Antibody substitutions against S-adenosylmethionine decarboxylase proenzyme

The target is bacterial S-adenosylmethionine decarboxylase proenzyme: MAKKFLGIHVIAELHGCNPEILNNPELITQILLKAAKDAKVTVVDYITKKFEPQGVSAVVVISESHITIHTWPEIEYAALDFYTCGEEDPEKAVREIAKDLGTREMTIFKATRGNINKIKKILKQKRENGEDGKNETRAKQIQVLL

The starting antibody Fv, numbered sequentially along each chain, is: VH: QVQLVQSGAEVKKPGSSVKVSCKASGGNIIYLPISWVRQAPGQGLEWMGWILSFLDTTNYAQKFQGRVIITADESSNTAYMELNSLKSEDTAVYYCAKASYLEDENGEFAKNINLDIWGQGTMVTVSS VL: DIVLTQTPLSLPVSLGDQASISCRSSQSLLSIFGNNPLHWYLQKPGQSPKLLIYKASNRFSGVPDRFSGSGSGTDFTLKISRVEAEDLGVYFCSQGGFDMPFTFGAGTKLELK

Modelled complex:
């Protein structure tokens, strides 16, 4: 049916996490990959970096978008985001990650991205301004998403 | 450093099962991804599956689906591989090995799992 | 499954020779981050395999610098600049990720002439 948005973005503040897990790049990577598998998204690639004296950043690229995390073991904090294109809400996967990190308190922000009504309005405004002929290829690509 | 020590050689009849143990020291087994690899006499290496107990994750090679069970026990710090419905072609040395990501010179870990620490191997002979 | 084809299957050498072993993958292994997850193992007679090279070109800890790995995508090479007696055995290339099965080449036996 008609889409209202292109994707769902969950952003989480994870507090009171286990600092030994937060400083372990292998476990961080495995936790994100398990969450992707359980969310039934297709993993394309992933990369992880460990910082000195501590802390880990990881990115998992999925066919639909991404999962990222950055950890501060010294303050037991992790910044996590999970963006999906489509109707599957990544919140359950974010809560699974939080559990595996030993998170004691979590704040979740959820946003829809790519508001279709706004996109349609911008495309309509372009046609009314007489720009449709020269920008038609880009407009057709967006119309496929509508 | 992690070390892996396996159980001793076994002789089995066709149709039976074998359970090989792999005891870890220098690390907690539940955080160690453990693979099982076998090698028939004079042959190459064949991956069977792996476990990461901390996340309740197991993966089996398609060839062994339904015949292999890989488990780990935290209290004994030991991983196990059980192979059922044994056939003569299952005669092989069975290895456990620790899978890991290894950091490169730029401090990056990538989509690479390699087997950096191996057990000594367990000979399983299947004969009638 | 990704198939790894090693050549040659047997490589007779004299000590001090240079040796070169090839591994060809049925699909490109090059990741979008520019990594080649192709690894090399040495199995000496009577021993378990040991990791030699990881990510195509990185020597594992304790591996002498006479070993070098190179290649990208589908074609990979292991070179030994000067073969010593301790280098004799079977060399395997491998690939595998968290979400896919490990596969191994058939092996290359490095042996004395």
């Amino acid at each position: 049916m008609a889409k209202k948005f292109l994707g769902i973005h969950v952003i989480a503040e994870l507090h009171g996490c286990n600092p030994e897990i937060l400083n372990n790049p292998e476990l961080i990577t495995q936790i994100l990959l398990k969450a992707a598998k359980d969310a039934k998204v297709t993993v394309v690639d992933y990369i992880t970096k460990k910082f000195e004296p501590q802390g880990v950043s990881a990115v998992v690229v999925i066919s639909e978008s991404h999962i990222t995390i950055h950890t501060w073991p010294e303050i037991e904090y992790a910044a996590l985001d999970f963006y999906t294109c489509g109707e599957e809400d990544p919140e359950k996967a974010v809560r699974e990650i939080a559990k595996d990190l030993g998170t004691r308190e979590m704040t979740i922000f959820k946003a829809t991205r790519g508001n279709i009504n706004k996109i349609k309005k911008i495309l309509k405004q372009k046609r009314e301004n007489g720009e449709d002929g020269k920008n038609e290829t880009r407009a057709k690509q967006i119309q496929v998403l509508l | 450093q992690v070390q892996l020590v396996q159980s001793g050689a076994e002789v089995k009849k066709p149709g039976s099962s074998v359970k090989v143990s792999c005891k870890a020291s220098g690390g907690n087994i539940i955080y160690l991804p453990i693979s099982w690899v076998r090698q028939a006499p004079g042959q190459g290496l064949e991956w069977m599956g792996w476990i990461l107990s901390f996340l309740d994750t197991t993966n089996y090679a398609q060839k062994f689906q339904g015949r292999v069970i890989i488990t780990a026990d935290e209290s004994s710090n030991t991983a196990y591989m059980e192979l059922n419905s044994l056939k003569s072609e299952d005669t092989a040395v069975y290895y456990c090995a620790k899978a890991s990501y290894l950091e490169d010179e730029n401090g990056e870990f990538a989509k690479n799992i390699n087997l950096d620490i191996w057990g000594q191997g367990t000979m399983v002979t299947v004969s009638s | 499954d990704i198939v790894l084809t090693q050549t040659p299957l047997s490589l007779p050498v004299s000590l001090g020779d240079q040796a070169s072993i090839s591994c060809r993958s049925s699909q490109s292994l090059l990741s979008i981050f520019g990594n080649n997850p192709l690894h090399w193992y040495l199995q000496k007679p009577g021993q378990s395999p040991k990791l030699l090279i990881y990510k195509a070109s990185n020597r594992f800890s304790g591996v002498p610098d006479r070993f070098s790995g190179s290649g990208s995508g589908t074609d990979f090479t292991l070179k030994i600049s000067r073969v010593e007696a301790e280098d004799l055995g079977v060399y395997f290339c491998s690939q595998g990720g968290f979400d896919m099965p490990f596969t191994f080449g058939a092996g290359t036996k490095l042996e004395l002439k």

All structures here are computer models, and their binding effects are predicted, not measured.

1. Problem: Light-chain Ile32 lies against target Asp45 and Val61, with a backbone hydrogen bond to Asp45. What does Ile32→Leu do? Solution: Predicted affinity is about the same, so the starting antibody remains the working design. Leucine repeats these contacts, suggesting that either aliphatic shape fits.

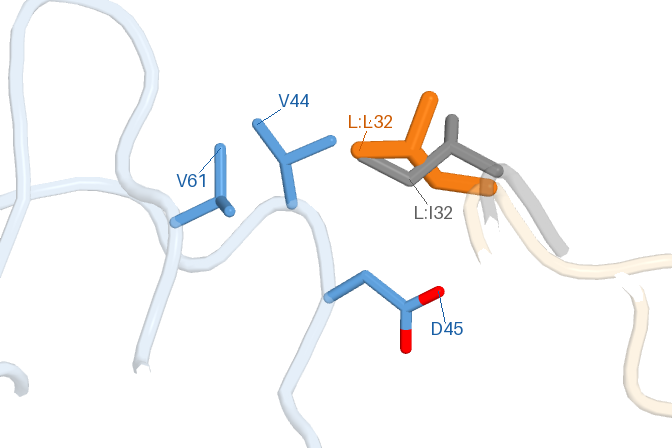
Light-chain Ile32→Leu, with the old side chain gray, the new one orange, and target Val44, Asp45 and Val61 blue. Here and below, any dashes link polar atoms that lie close in one sampled model; the text goes by what most predictions agree on, which may be fewer bonds.

2. Problem: Heavy-chain Glu108 only grazes target Ile47, Thr48 and Lys49. How does Glu108→Ile fare? Solution: It is expected to enhance affinity and is kept. Isoleucine settles against target Ile47 and Lys49, while heavy-chain Gly107 gains a backbone hydrogen bond with target Lys50. A branched hydrocarbon probably suits the nonpolar parts of this strand better than a carboxylate.

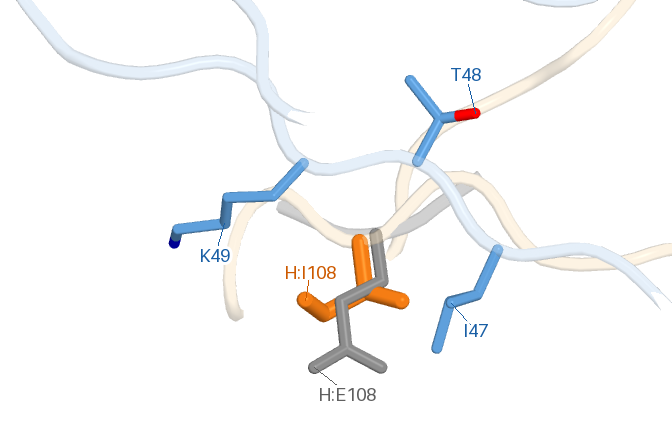
Heavy-chain Glu108→Ile beside target Ile47, Thr48 and Lys49.

3. Problem: Light-chain Ile32 contacts target Asp45 and Val61, light-chain Phe33 covers those plus Tyr46 and Ile47, and light-chain Asp99 skims target Val43 and Tyr46. What follows from Ile32→Leu/Phe33→Tyr/Asp99→Tyr? Solution: Predicted affinity is lower, and the set is dropped. Tyr99 reaches target Leu33, Lys34 and Lys37, but Tyr33 retains only Ile47, and light-chain Ser31 loses its hydrogen bond to Asp45. Losses on the strand may outweigh gains on the helix.

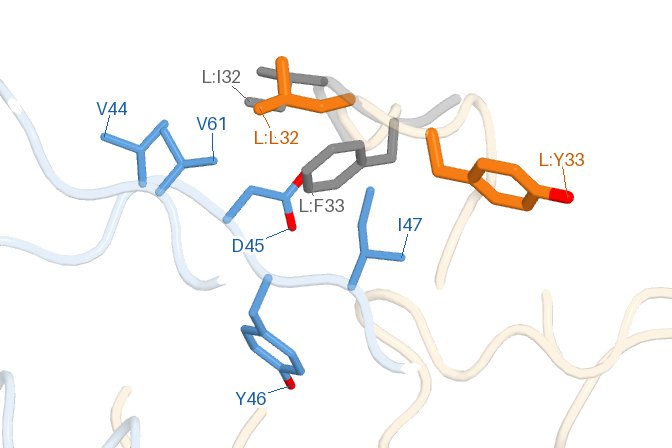
Light-chain Ile32→Leu/Phe33→Tyr with target Val44, Asp45, Tyr46, Ile47 and Val61.

4. Problem: Light-chain Phe33 spans target Asp45, Tyr46, Ile47 and Val61. What happens with Phe33→Leu alone? Solution: The variant is inferior by the score, so phenylalanine stays. Leucine adds a backbone hydrogen bond to Asp45, but both it and light-chain Ile32 lose touch with Val61. The larger ring apparently covers this patch more fully.

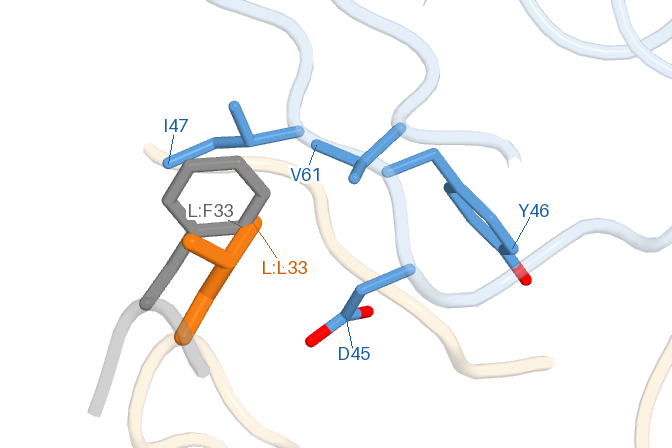
Light-chain Phe33→Leu against target Asp45, Tyr46, Ile47 and Val61.

5. Problem: Heavy-chain Pro33 touches target Glu26, light-chain Asn35 brushes target Ile47, and light-chain Phe98 rests on target Gln30. What comes of heavy-chain Pro33→Val with light-chain Asn35→Tyr/Phe98→Ser? Solution: Predicted affinity hardly changes, and the working design stands. Val33 has no stable contact, Tyr35 stays peripheral, and Ser98 hydrogen-bonds to Gln30. Small gains and losses may cancel.

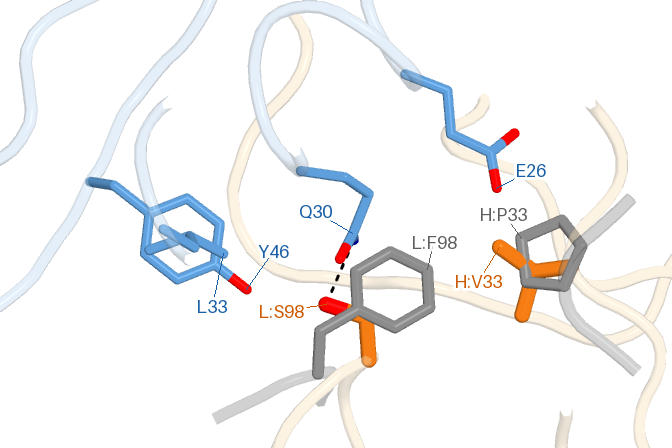
Light-chain Phe98→Ser and heavy-chain Pro33→Val with target Glu26, Gln30, Leu33 and Tyr46.

6. Problem: Light-chain Ile32 meets the target's acidic Asp45 and nonpolar Val61. How does Ile32→Arg compare? Solution: It is expected to reduce affinity and is discarded. Arginine touches target Val44 and Asp45 without forming a salt bridge. Light-chain Ser31 loses its bond to Asp45, and light-chain Phe33 loses Val61, so a long charged side chain probably unsettles the loop.

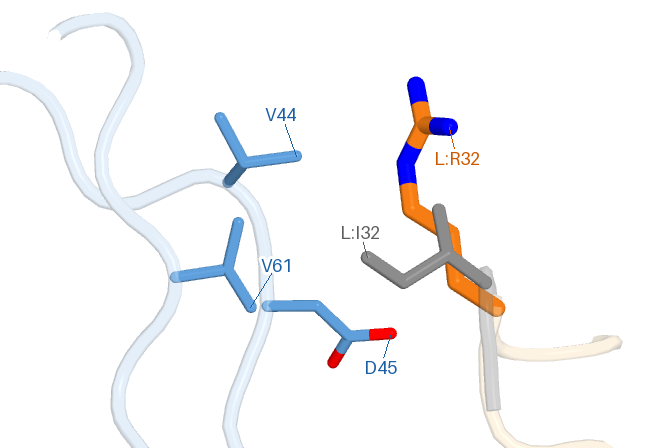
Light-chain Ile32→Arg near target Val44, Asp45 and Val61.

7. Problem: Heavy-chain Gly107 bonds backbone to backbone with target Lys50. What is the effect of Gly107→Pro? Solution: Predicted affinity is lower, and glycine is retained. Proline takes over target Ile47 and Lys49 from heavy-chain Ile108, which now meets target Pro25, and the nearby hydrogen bonds rearrange. Rigid and lacking an amide hydrogen, proline likely forces a less favorable pairing with the strand.

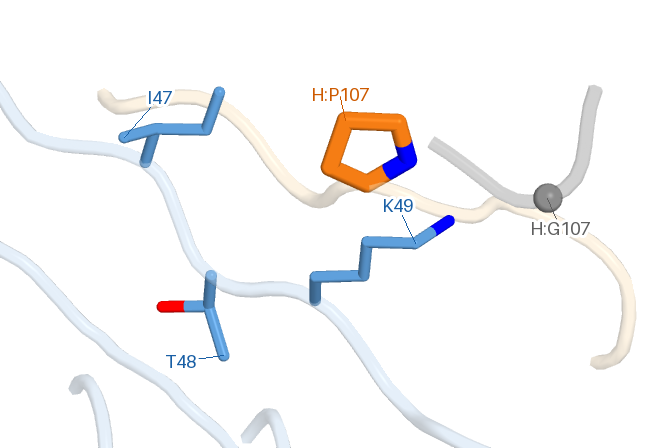
Heavy-chain Gly107→Pro, with the old binder overlaid on the new pose, beside target Ile47, Thr48 and Lys49.

8. Problem: Heavy-chain Asn112 has no lasting contact with the target. Does Asn112→Gly matter? Solution: The variant is superior by the score and becomes the working design. Heavy-chain Lys111 gains a backbone hydrogen bond with target Tyr46, light-chain Phe33 gains one with target Asp45, and light-chain Ile32 reaches target Val44. Glycine's small size and flexibility may let its neighbors sit closer.

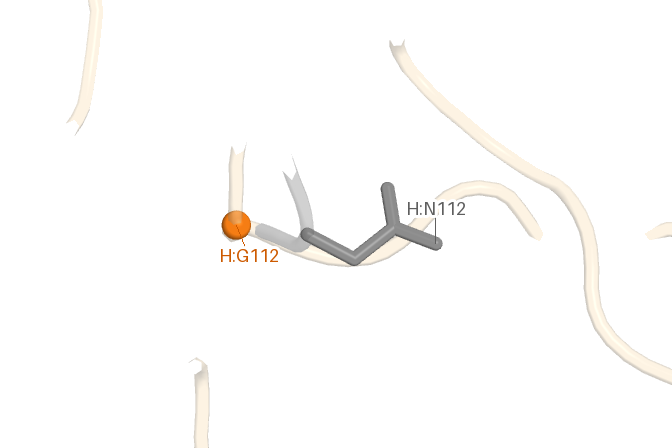
Heavy-chain Asn112→Gly, with no target residue near enough to draw.

9. Problem: Heavy-chain Tyr31 touches target Leu27, heavy-chain Phe109 sits on target Pro25, Thr48 and Lys50, and light-chain Phe33 covers target Asp45 through Ile47 and Val61. What about heavy-chain Tyr31→Trp/Phe109→Glu with light-chain Phe33→Leu? Solution: Predicted affinity is far lower, and none is kept. The pose shifts, Trp31 moves to target Glu20 and Ile21, and Glu109 keeps only its backbone bond to Thr48. Heavy-chain Tyr101 also loses target Glu26, Thr29 and Tyr46. Leu33 is already unfavorable in step 4, and removing a second aromatic ring plausibly adds to the cost.

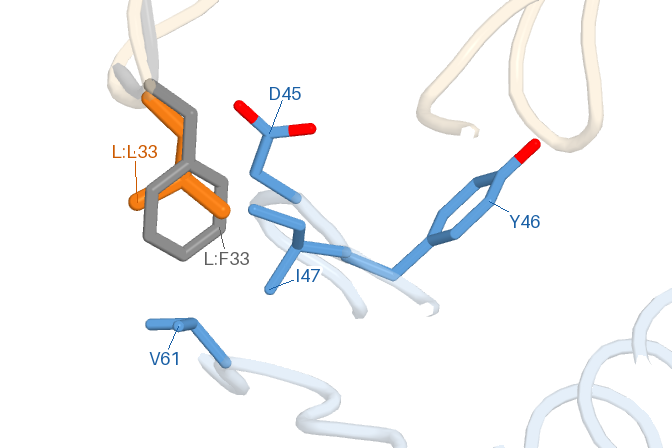
Light-chain Phe33→Leu with target Asp45, Tyr46, Ile47 and Val61.

10. Problem: Heavy-chain Trp50 grazes target Gln30, heavy-chain Phe109 contacts target Pro25, Thr48 and Lys50, and light-chain Gly97 lacks a regular partner. How does heavy-chain Trp50→Leu/Phe109→Tyr with light-chain Gly97→Asp perform? Solution: The combination is expected to enhance affinity and is carried forward. Asp97 hydrogen-bonds to target Tyr46, Tyr109 lies against target Pro25 and Glu26, and Leu50 makes no consistent contact. Heavy-chain Ser100 also gains a hydrogen bond to Glu26. The new polar contacts may help, though no substitution can be credited separately.

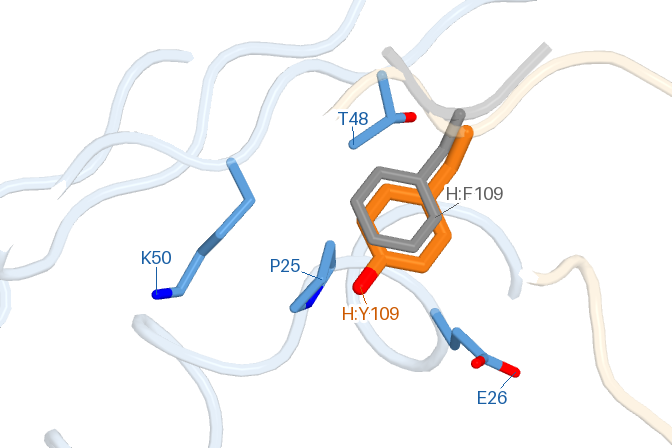
Heavy-chain Phe109→Tyr among target Pro25, Glu26, Thr48 and Lys50.

11. Problem: Heavy-chain Asn106 hydrogen-bonds through its backbone to target Lys49. What does Asn106→Tyr change? Solution: The two are about level by the score, so asparagine stays. Tyrosine makes the same backbone bond and nothing more, suggesting that the side chain matters little here.

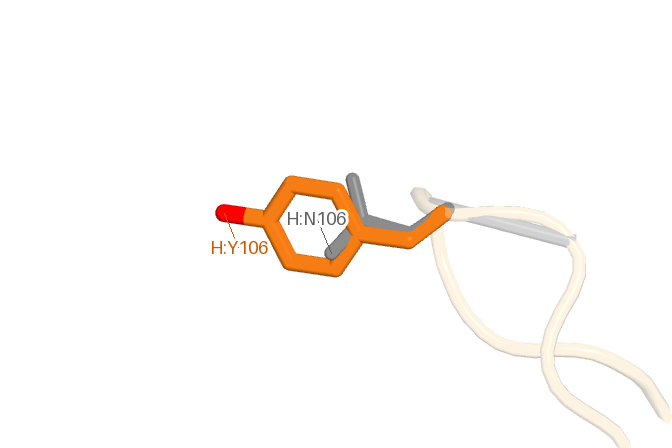
Heavy-chain Asn106→Tyr, with no target residue in drawing range.

12. Problem: Heavy-chain Phe54 touches target Ile21 and Leu27, heavy-chain Ser100 bonds to target Glu26, and heavy-chain Lys111 and Gly112 engage target Tyr46. What results from Phe54→Lys/Ser100→Thr/Lys111→Met/Gly112→Arg? Solution: The set is expected to reduce affinity greatly and is rejected. Thr100 keeps its bond, Met111 bonds to Tyr46 through its backbone, and Arg112 forms a salt bridge with target Asp45. However, Lys54 loses Ile21, and heavy-chain Gly107 loses its pairing with target Lys50. The salt bridge seemingly cannot repay the lost packing and backbone fit.

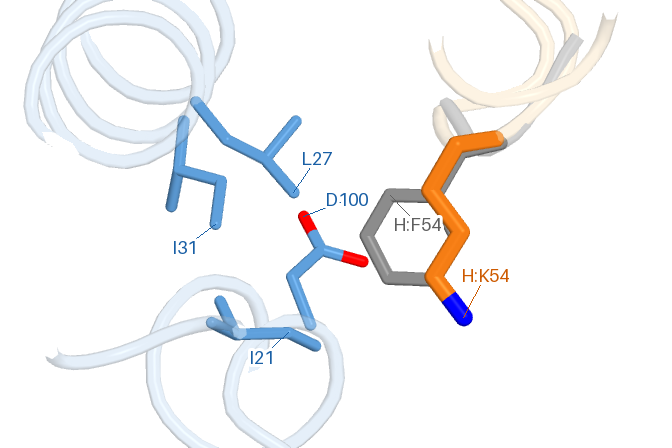
Heavy-chain Phe54→Lys near target Ile21, Leu27, Ile31 and Asp100.

13. Problem: Heavy-chain Tyr101 contacts target Glu26, Thr29, Gln30 and Tyr46, heavy-chain Lys111 also meets Tyr46, and light-chain Phe98 now rests on target Leu33 and Lys34. Where does heavy-chain Tyr101→Phe/Lys111→Phe with light-chain Phe98→Asn lead? Solution: The result is inferior by the score and is set aside. Both new phenylalanines preserve the earlier contacts, while Asn98 trades Leu33 and Lys34 for a hydrogen bond to Gln30. That trade may be costly, but serine is tolerated there in step 5, so the contacts leave the cause uncertain.

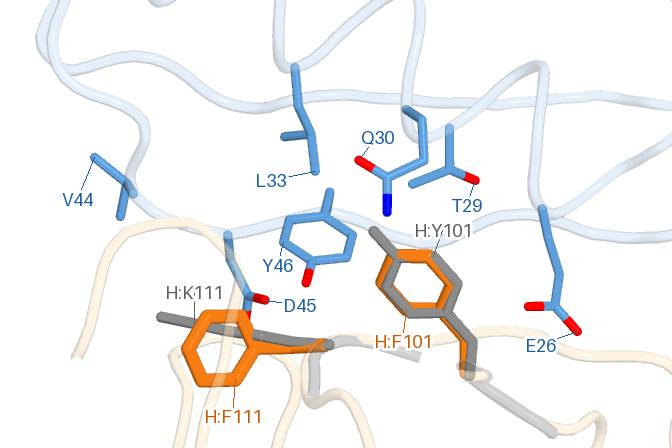
Heavy-chain Tyr101→Phe/Lys111→Phe with target residues including Glu26, Thr29, Gln30 and Tyr46.

14. Problem: Heavy-chain Glu103 has no stable target partner. Light-chain Ser31 bonds to target Asp45, light-chain Ile32 touches target Val44 and Asp45, and light-chain Phe98 meets target Leu33 and Lys34. What does heavy-chain Glu103→Pro with light-chain Ser31→Thr/Ile32→Leu/Phe98→Arg do? Solution: Predicted affinity is higher, and all four are adopted. Arg98 keeps the helix contacts and adds a hydrogen bond to target Gln30, Leu32 adds target Val61, Thr31 preserves its bond, and Pro103 stays unengaged. Combining packing with hydrogen bonding may favor arginine, although its share is not isolated.

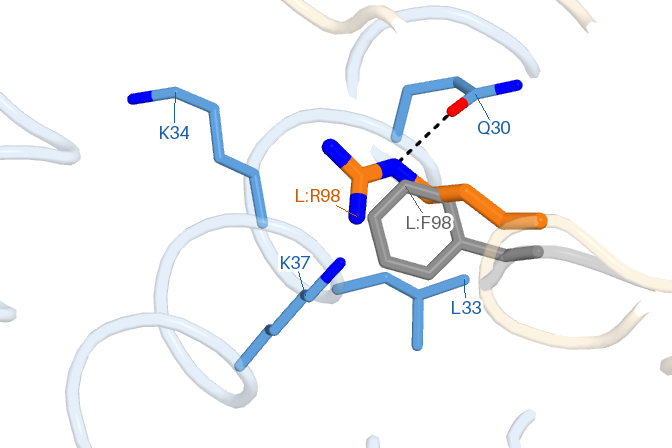
Light-chain Phe98→Arg beside target Gln30, Leu33, Lys34 and Lys37.

The best design combines steps 2, 8, 10 and 14, and its predicted affinity is far higher than the starting antibody's: VH: QVQLVQSGAEVKKPGSSVKVSCKASGGNIIYLPISWVRQAPGQGLEWMGLILSFLDTTNYAQKFQGRVIITADESSNTAYMELNSLKSEDTAVYYCAKASYLPDENGIYAKGINLDIWGQGTMVTVSS VL: DIVLTQTPLSLPVSLGDQASISCRSSQSLLTLFGNNPLHWYLQKPGQSPKLLIYKASNRFSGVPDRFSGSGSGTDFTLKISRVEAEDLGVYFCSQGDRDMPFTFGAGTKLELK

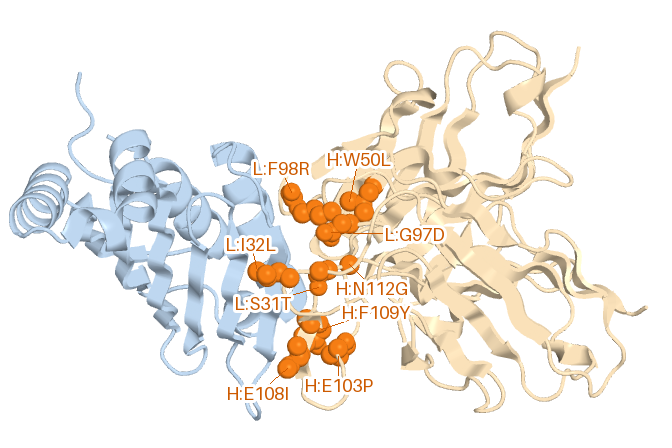
The final complex, with the target pale blue, the binder pale orange, and side chains that differ from the start as orange spheres.

The predictions favor a binder that holds both the target strand from Val44 to Lys50 and the helix from Pro25 to Lys37. Along the strand, they favor heavy-chain glycines at 107 and 112, a hydrophobic residue at 108 and an aromatic at 109. The light chain contributes a small hydroxyl side chain at 31, an aliphatic one at 32 and phenylalanine at 33, around target Asp45 and Val61.

On the helical side, the favored design packs with heavy-chain Tyr31, Leu52, Phe54, Leu55 and Tyr101. Heavy-chain Ser100 and light-chain Arg98 and Asp99 supply polar partners for target Glu26, Gln30 and Lys37, respectively.

The predictions disfavor proline at heavy-chain 107, arginine at light-chain 32 and leucine at light-chain 33. On evidence from combined substitutions only, they also argue against replacing the rings at heavy-chain 54 and 109 with charged side chains.